The target was a phosphoprotein phosphatase from Streptococcus.

Target sequence: MIKIKYIESIKGTSKENEDVVSFNDNCCWIIDGATDVFDSTSQIGITVSKYVNELSNELRLLCNNQKNLDVIMTQAVSNVTSKYLKSIDFSEEFFAKLPTFSFIICRQLGYKFEYLLLGDCYLILNGKTITDKRITEFSKNNQLKLLNSLSVNTNIDSKDRLAIFRETRLKANQSNGYPIGSMSPKSISYAKKGIIPINEVKTFMLMTDGYFNSYNSSKSLVENSRSIISNNQIDIIYGKKDDASVLEGILI

Starting minibinder sequence: MRRKGPLTRREKRILRRIVEALKRGRLPKATDEEKDLAERYGIVIENYPNGTRIEFPDDFDEEELRD

The two are predicted to dock like this:
Amino acid sequence: MIKIKYIESIKGTSKENEDVVSFNDNCCWIIDGATDVFDSTSQIGITVSKYVNELSNELRLLCNNQKNLDVIMTQAVSNVTSKYLKSIDFSEEFFAKLPTFSFIICRQLGYKFEYLLLGDCYLILNGKTITDKRITEFSKNNQLKLLNSLSVNTNIDSKDRLAIFRETRLKANQSNGYPIGSMSPKSISYAKKGIIPINEVKTFMLMTDGYFNSYNSSKSLVENSRSIISNNQIDIIYGKKDDASVLEGILI
Amino acid sequence: MRRKGPLTRREKRILRRIVEALKRGRLPKATDEEKDLAERYGIVIENYPNGTRIEFPDDFDEEELRD
């Protein structure tokens, strides 16, 4: 049985926190909603923050020990999408302009710790870090291209930054891009599954990248969170401070 | 470790309401007395301008909150 020890969610500079950290009797999860760089989600009556919270509410209702995690997550995405779209027969470019997200869901099932993940959220256990390297490696390559472009133009403005983010986002779930959660239920087919014997897991943490990027394992979670809260430095590439969230649980 | 006396039915209902609100990502509206109860039970709730921190005690058992 997973016992929740610690939850913290810290809004960055955006108007709304687009992270969610939550649980029910069976599962716990973390969801990191990607910034709406097209300003297009309002056209269907949704925001990224509203979407990830509705997705979390579906998980609270659907998560149980009877169904596979990928089936549960696919159904959760389908349920939320059906509130806003009459069909899912659209291109990946169409879905890239709607909310996209990274996530981890985990549970204890008998003598096994099970997880499902997609995107750049981080599962930390036994001193090891588990994440979706497909997006993190894509992001490293894309950041190098952006830095080289920006160094040629020493006065980086928000229009140049926005154009780069839009180009990147259009590669979501494309062959030359990266896999990510989207309002298309088919996107969950990209998620990675894992099973770890329960006797190999005592404690674990789930983090969004905003928390993980500055996480210091030599400090308590409270100390890490205080460092994030007090850091007023704006990311040079993104031009803002990201949301940061963490969950710590123990297995009994 | 932490010492807890038996919870009254009222205390269980208050704590259960707090835990359910926290699961939904909301800070429960609570009196100072109710916040003191949560803290004595070992639940830490800190709501600050841009975030929320929640801590649970090591011996937290949600089943103890059911009537």

Every structure and binding outcome described here was computed rather than measured.

## Trial 1

Mutating the binder from Y to P at position 48 gave a large predicted loss in affinity. In the binder's first strand, Y48 had hydrogen-bonded to target E8 and rested against target I229; the variant could not be placed reliably. Proline lacks both the aromatic ring and the hydroxyl, and probably also distorted the strand.

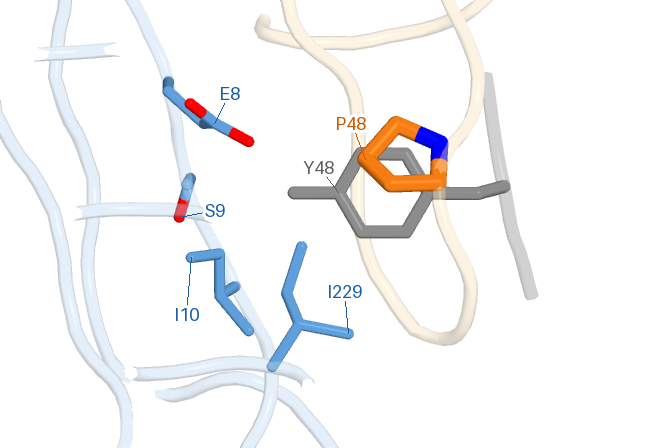
Y (gray) to P (orange) at position 48, with target E8, S9, I10 and I229 in blue. Dashes in these pictures mark polar contacts in a single prediction; the text goes by what most predictions agree on, which may be fewer bonds.

## Trial 2

R to K at position 53, E to D at position 55 and F to K at position 60 likely lost heavily on binding against the parent sequence, meaning the best design so far. Binder R53 had lain against target Y6, E8 and V222, binder E55 had touched target Y6, and the backbone of binder F60 had hydrogen-bonded to target K3. No dependable complex emerged, although two of the mutations preserved charge.

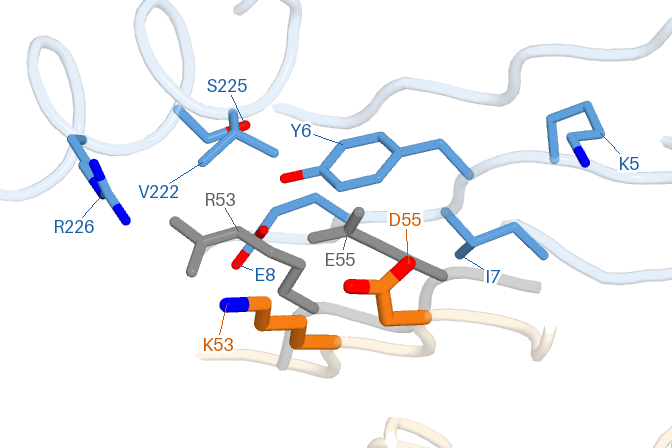
R to K at position 53 and E to D at position 55, near target Y6, E8 and V222.

## Trial 3

The binder bearing K to N at position 23, Y to M at position 48 and E to Y at position 55 was predicted to stick far worse than the parent sequence. Binder K23, in the first helix, had touched target F23 and formed a salt bridge with target D25. Neutral asparagine cannot make that bridge, nor can methionine replace the hydrogen bond from binder Y48 to target E8. Either could have mattered, but the variant's placement was uncertain.

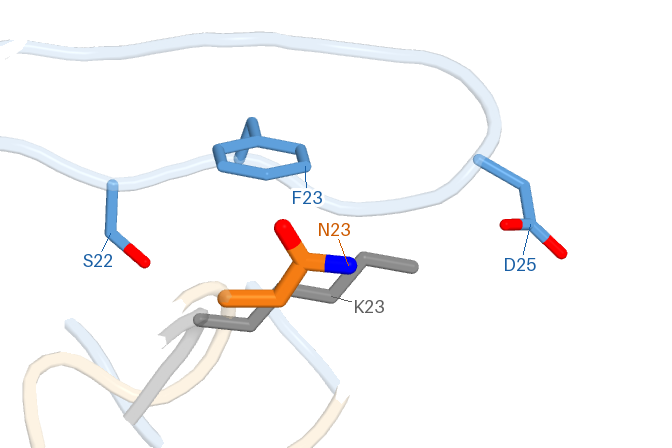
K to N at position 23, overlaid on the earlier pose, with target S22, F23 and D25.

## Trial 4

T to N at position 52, E to R at position 55 and D to F at position 58 brought a large computed loss in affinity. Binder T52 had paired its backbone with target S9, while binder D58 had formed a salt bridge with target K5. Losing that charge pair, or reversing the charge beside target Y6, may explain why no convincing complex was found.

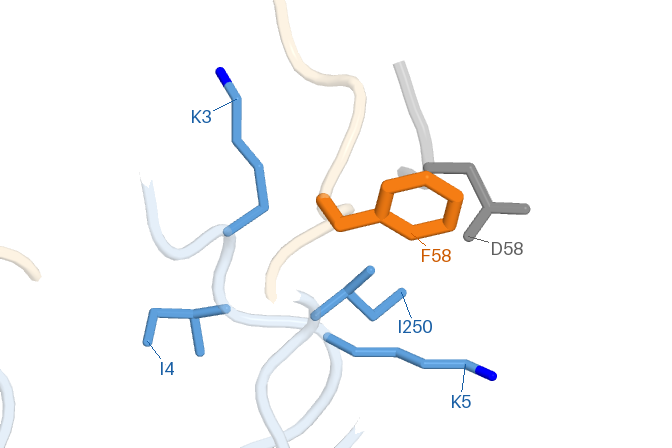
D to F at position 58, with target K3, I4, K5 and I250.

## Trial 5

Against the parent sequence, R to Y at position 53 likely lost on binding by a wide margin. Arginine, on the binder's second strand, had fitted against target Y6, E8 and V222 despite the nearby positive charge of target R226. Tyrosine removed that repulsion yet left the binding mode unresolved, suggesting that a rigid ring suited the site poorly.

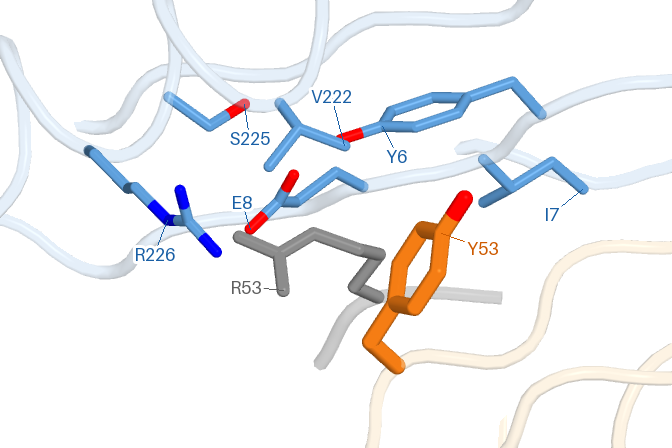
R to Y at position 53, overlaid on the earlier pose, with target Y6, E8, V222 and R226.

## Trial 6

The binder bearing L to F at position 27 was expected to stick about as well as the parent sequence. This loop leucine had made no lasting target contact, whereas phenylalanine reached target I7, E8, S9 and V21. Binder L22 also gained contacts with target I7 and F23 and a backbone hydrogen bond to target S22. The broader interface brought no clear benefit, and the mutation was not kept.

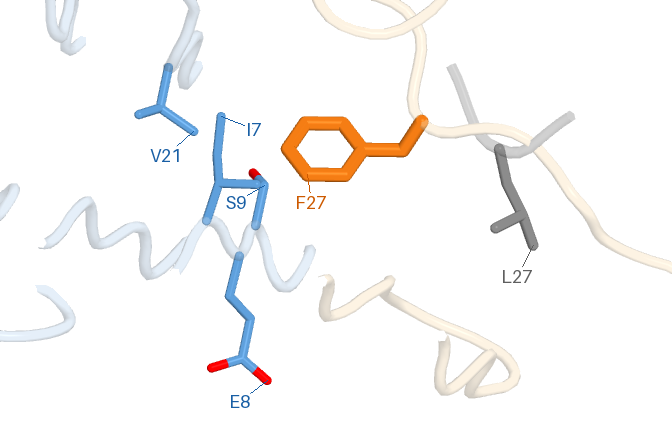
L to F at position 27, the old binder overlaid on the new pose, with target I7, E8, S9 and V21.

## Trial 7

P to E at position 49 gave essentially no change in predicted affinity. Neither residue engaged the target consistently from this loop. Neighbouring binder N50 lost a hydrogen bond to the backbone of target K11, apparently at little cost. The starting design remained the parent sequence.

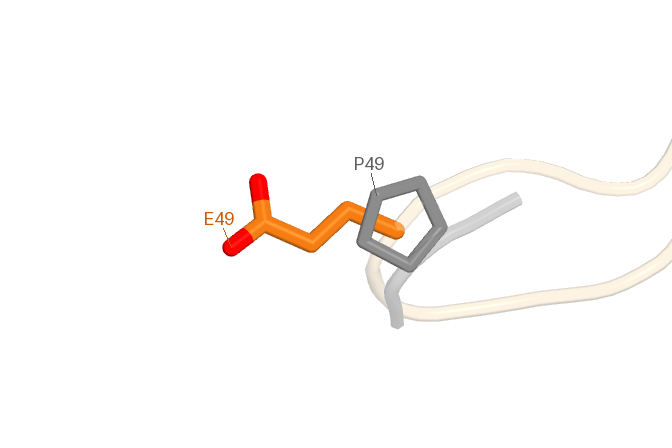
P to E at position 49, with no target residue close enough to draw.

## Trial 8

Against the parent sequence, L to F at position 27, L to I at position 37 and I to V at position 43 likely won on binding. Binder F27 again met target I7, E8, S9 and V21, and binder L22 again engaged target I7, S22 and F23. Binder positions 37, in the second helix, and 43, in a loop, had no stable target contact before or after. Since F27 alone had tied, one or both probably contributed, perhaps through the binder's internal packing. All three mutations were carried forward.

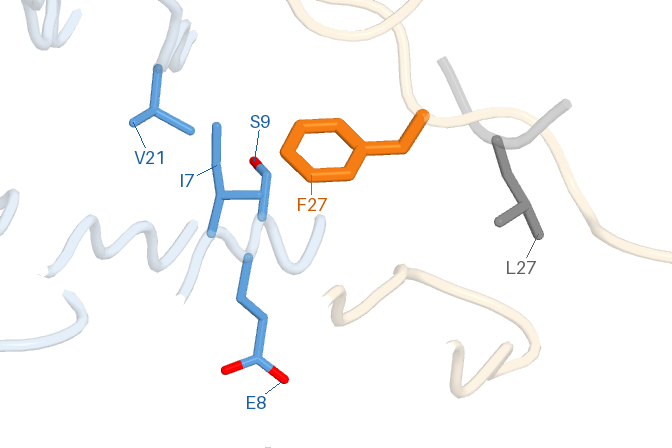
L to F at position 27 beside target I7, E8, S9 and V21, with the old binder superposed on the new pose.

## Trial 9

The binder bearing Y to D at position 48, N to L at position 50 and T to M at position 52 was predicted to stick far worse than the parent sequence. The original residues had hydrogen-bonded to target E8, K11 and S9, respectively, and the variant had no trustworthy placement. Aspartate may have repelled target E8, and leucine's side chain could offer no hydrogen bond to the backbone of target K11.

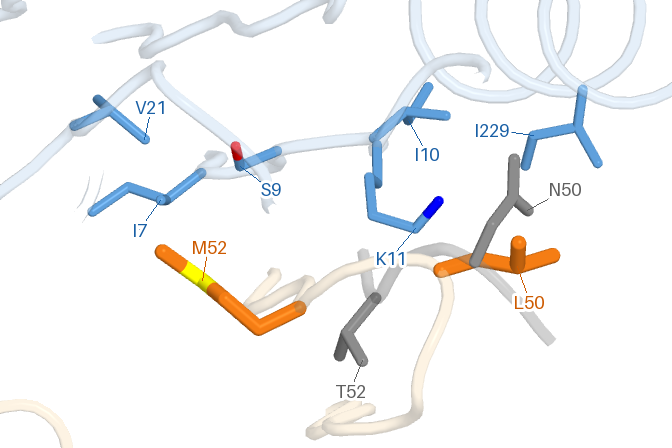
N to L at position 50 and T to M at position 52, with target S9, I10 and K11.

## Trial 10

L to Y at position 22, I to Y at position 54 and F to G at position 56 produced a large modelled loss in affinity. Binder I54 and F56 had paired backbone to backbone with target I7 and K5. Their replacements paired instead with target I195 and K193, and binder residue 22 left target I7, S22 and F23 for I195. Backbone pairing is not specific to one sequence, so the original side chains probably helped select the site.

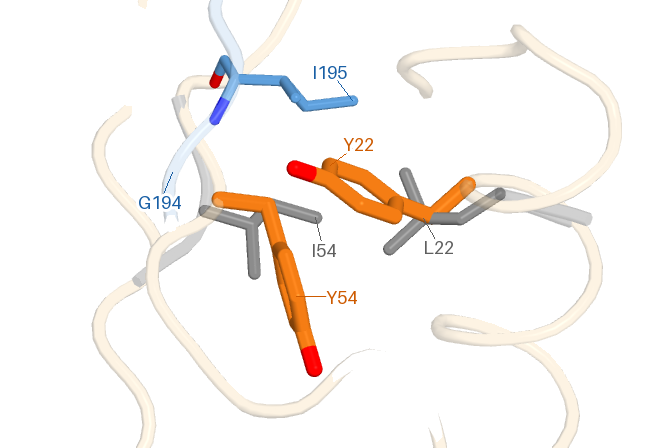
L to Y at position 22 and I to Y at position 54, the old binder overlaid on the new pose, with target G194 and I195.

## Trial 11

Against the parent sequence, N to K at position 50, R to L at position 53 and F to W at position 56 likely lost badly on binding. The mutations altered the binder's partners for target K11, Y6 and I4, respectively, and no reliable complex remained. Leucine may have lacked arginine's reach, or tryptophan may have been too bulky, but their effects could not be separated.

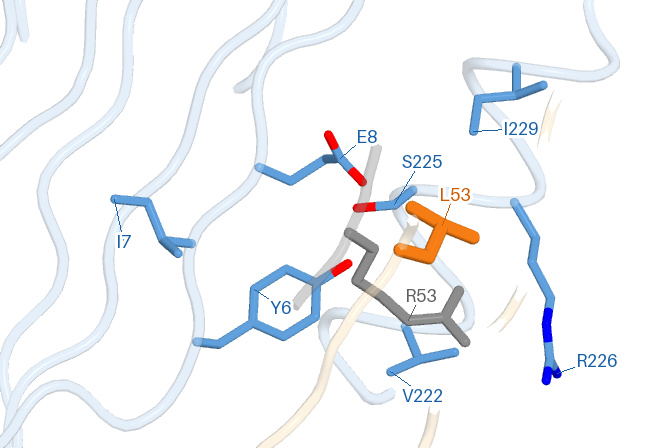
R to L at position 53, with target Y6, E8, V222 and R226.

## Trial 12

The binder bearing I to A at position 54 was predicted to stick worse than the parent sequence. Backbone pairing with target I7 survived, so the contacts did not explain the loss. Branched isoleucine favors strands more than alanine does, and may have steadied the binder's second strand.

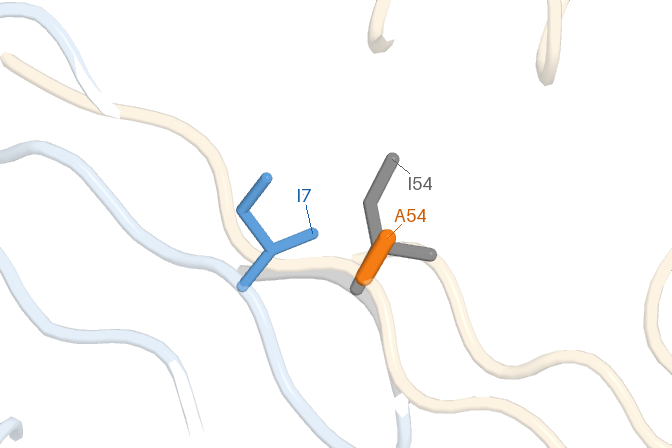
I to A at position 54, with target I7.

## Trial 13

F to Q at position 56 caused a large loss in computed affinity. Binder F56 had nestled against target I4 and K5 while pairing with the latter's backbone. Glutamine could in principle keep that pairing, yet the variant had no well-defined placement, suggesting that the nonpolar ring itself mattered.

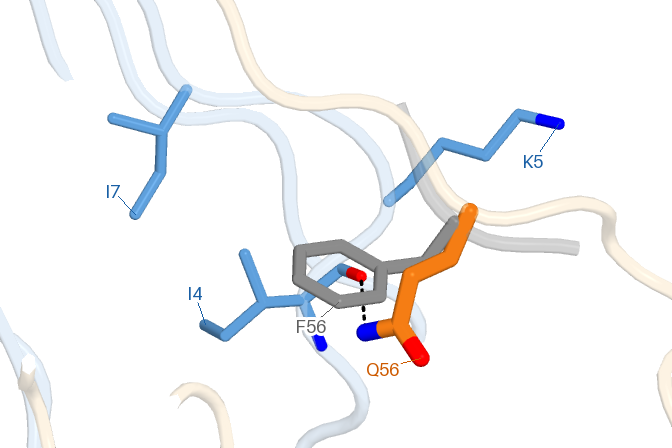
F to Q at position 56, with target I4, K5 and I7.

## Trial 14

Against the parent sequence, N to H at position 50, F to Y at position 56 and F to M at position 60 likely lost heavily on binding. Binder F60 had only grazed target K3, so the firmer contacts of binder N50 with target K11, and of binder F56 with target I4 and K5, were likelier suspects. Without a credible complex, however, the cause stayed open.

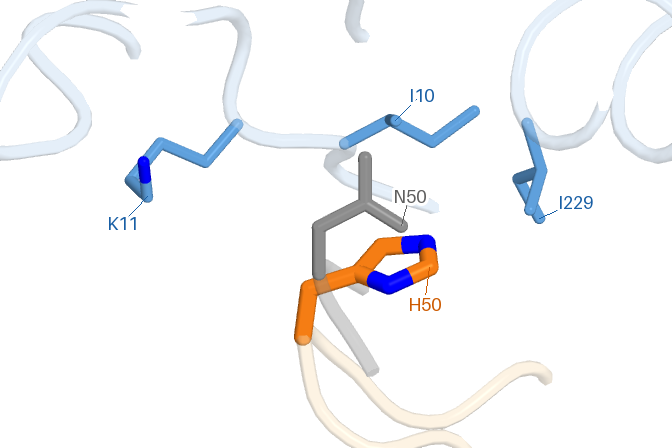
N to H at position 50, with target I10, K11 and I229.

## Trial 15

The binder bearing R to K at position 24, F to D at position 56 and D to E at position 58 was expected to stick far worse than the parent sequence. Binder R24 had leaned on target R60, and binder D58 had bridged to target K5; both replacements kept their charge. Exchanging a ring for a carboxylate beside target I4 was plausibly the harshest change, though the variant could not be located with confidence.

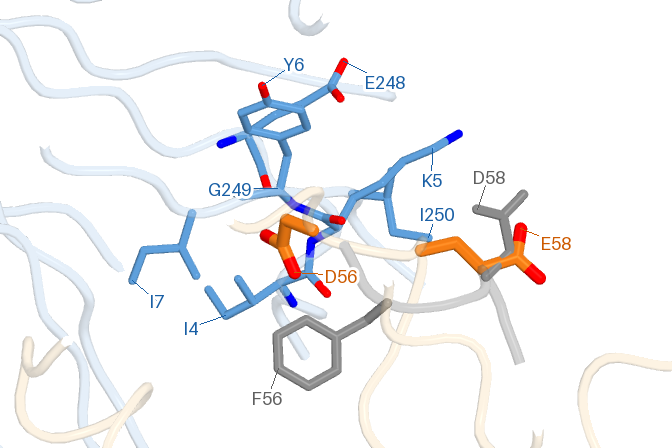
F to D at position 56 and D to E at position 58, overlaid on the earlier pose, with target I4, K5 and I250.

## Trial 16

A to L at position 30 gave a predicted gain in affinity. Neither residue made persistent contact with the target, so the interface offered no direct explanation. The larger side chain may have stabilized the binder loop near F27. The mutation joined the parent sequence.

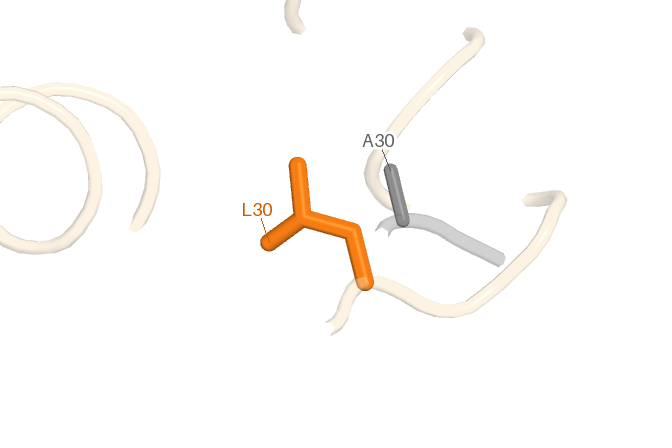
A to L at position 30, with no target residue near enough to show.

## Trial 17

Against the parent sequence, F to L at position 27, R to Q at position 53 and E to R at position 55 likely lost on binding by a wide margin. Binder Q53 hydrogen-bonded to target Y6 and E8 but gave up target V222, which binder R55 now touched. Meanwhile, binder L27 lost the ring's contacts, binder L22 left target I7, and binder L22 and K23 lost their backbone hydrogen bonds to target S22. The new polar contacts apparently could not compensate.

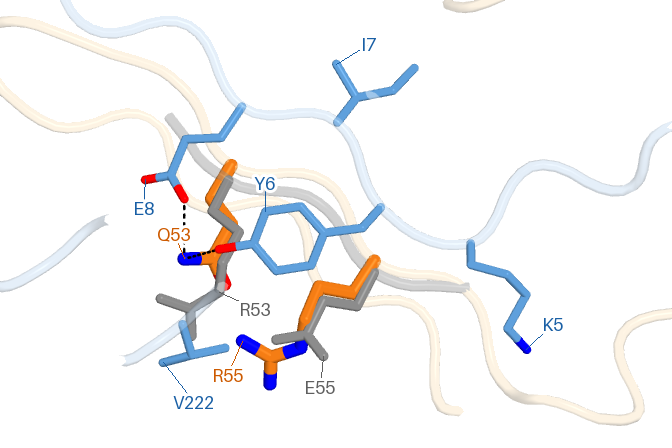
R to Q at position 53 and E to R at position 55, with target Y6, E8 and V222.

## Trial 18

The binder bearing R to K at position 40, I to V at position 45 and N to Q at position 47 was predicted to stick better than the parent sequence. None of these positions, in the second helix and first strand, held a steady target contact before or after. Binder Y48, however, gained contact with target I10, hinting at a small adjustment of its strand. All three mutations were kept.

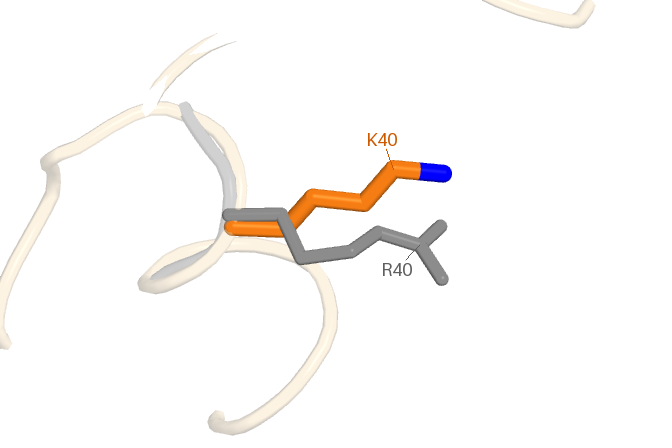
R to K at position 40, with no target residue within drawing range.

## What the target wanted

The best design came from trial 18 and also carried the mutations of trials 8 and 16. It was predicted to bind far better than the starting design, with a confidently modelled interface.

Final sequence: MRRKGPLTRREKRILRRIVEALKRGRFPKLTDEEKDIAEKYGVVVEQYPNGTRIEFPDDFDEEELRD

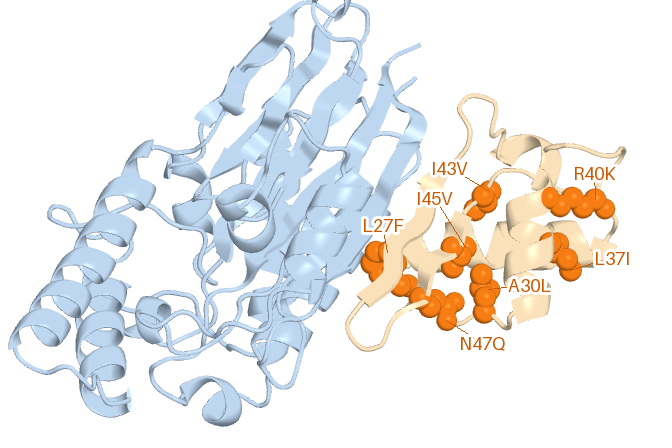
The final complex, with the target pale blue, the binder pale orange and side chains that differ from the start as orange spheres.

The predictions favored a binder that paired its backbone along the target's K5 to K11 stretch, through binder N50, T52, I54 and F56. Single mutations supported tyrosine at binder position 48, beside target E8 and I229; long, flexible arginine at 53, against target Y6, E8 and V222; strand-forming isoleucine at 54; and nonpolar phenylalanine at 56, against target I4. Combined mutations gave weaker support for positive binder K23 opposite target D25, negative binder D58 opposite target K5, and polar binder N50. An aromatic ring at binder position 27 widened the interface and drew in binder L22, but featured in a gain only alongside other mutations.

The predictions disfavored proline at binder position 48, tyrosine at 53, alanine at 54 and every variant that replaced binder F56. They favored preserving the central contacts while making modest changes just outside the interface, such as leucine at binder position 30.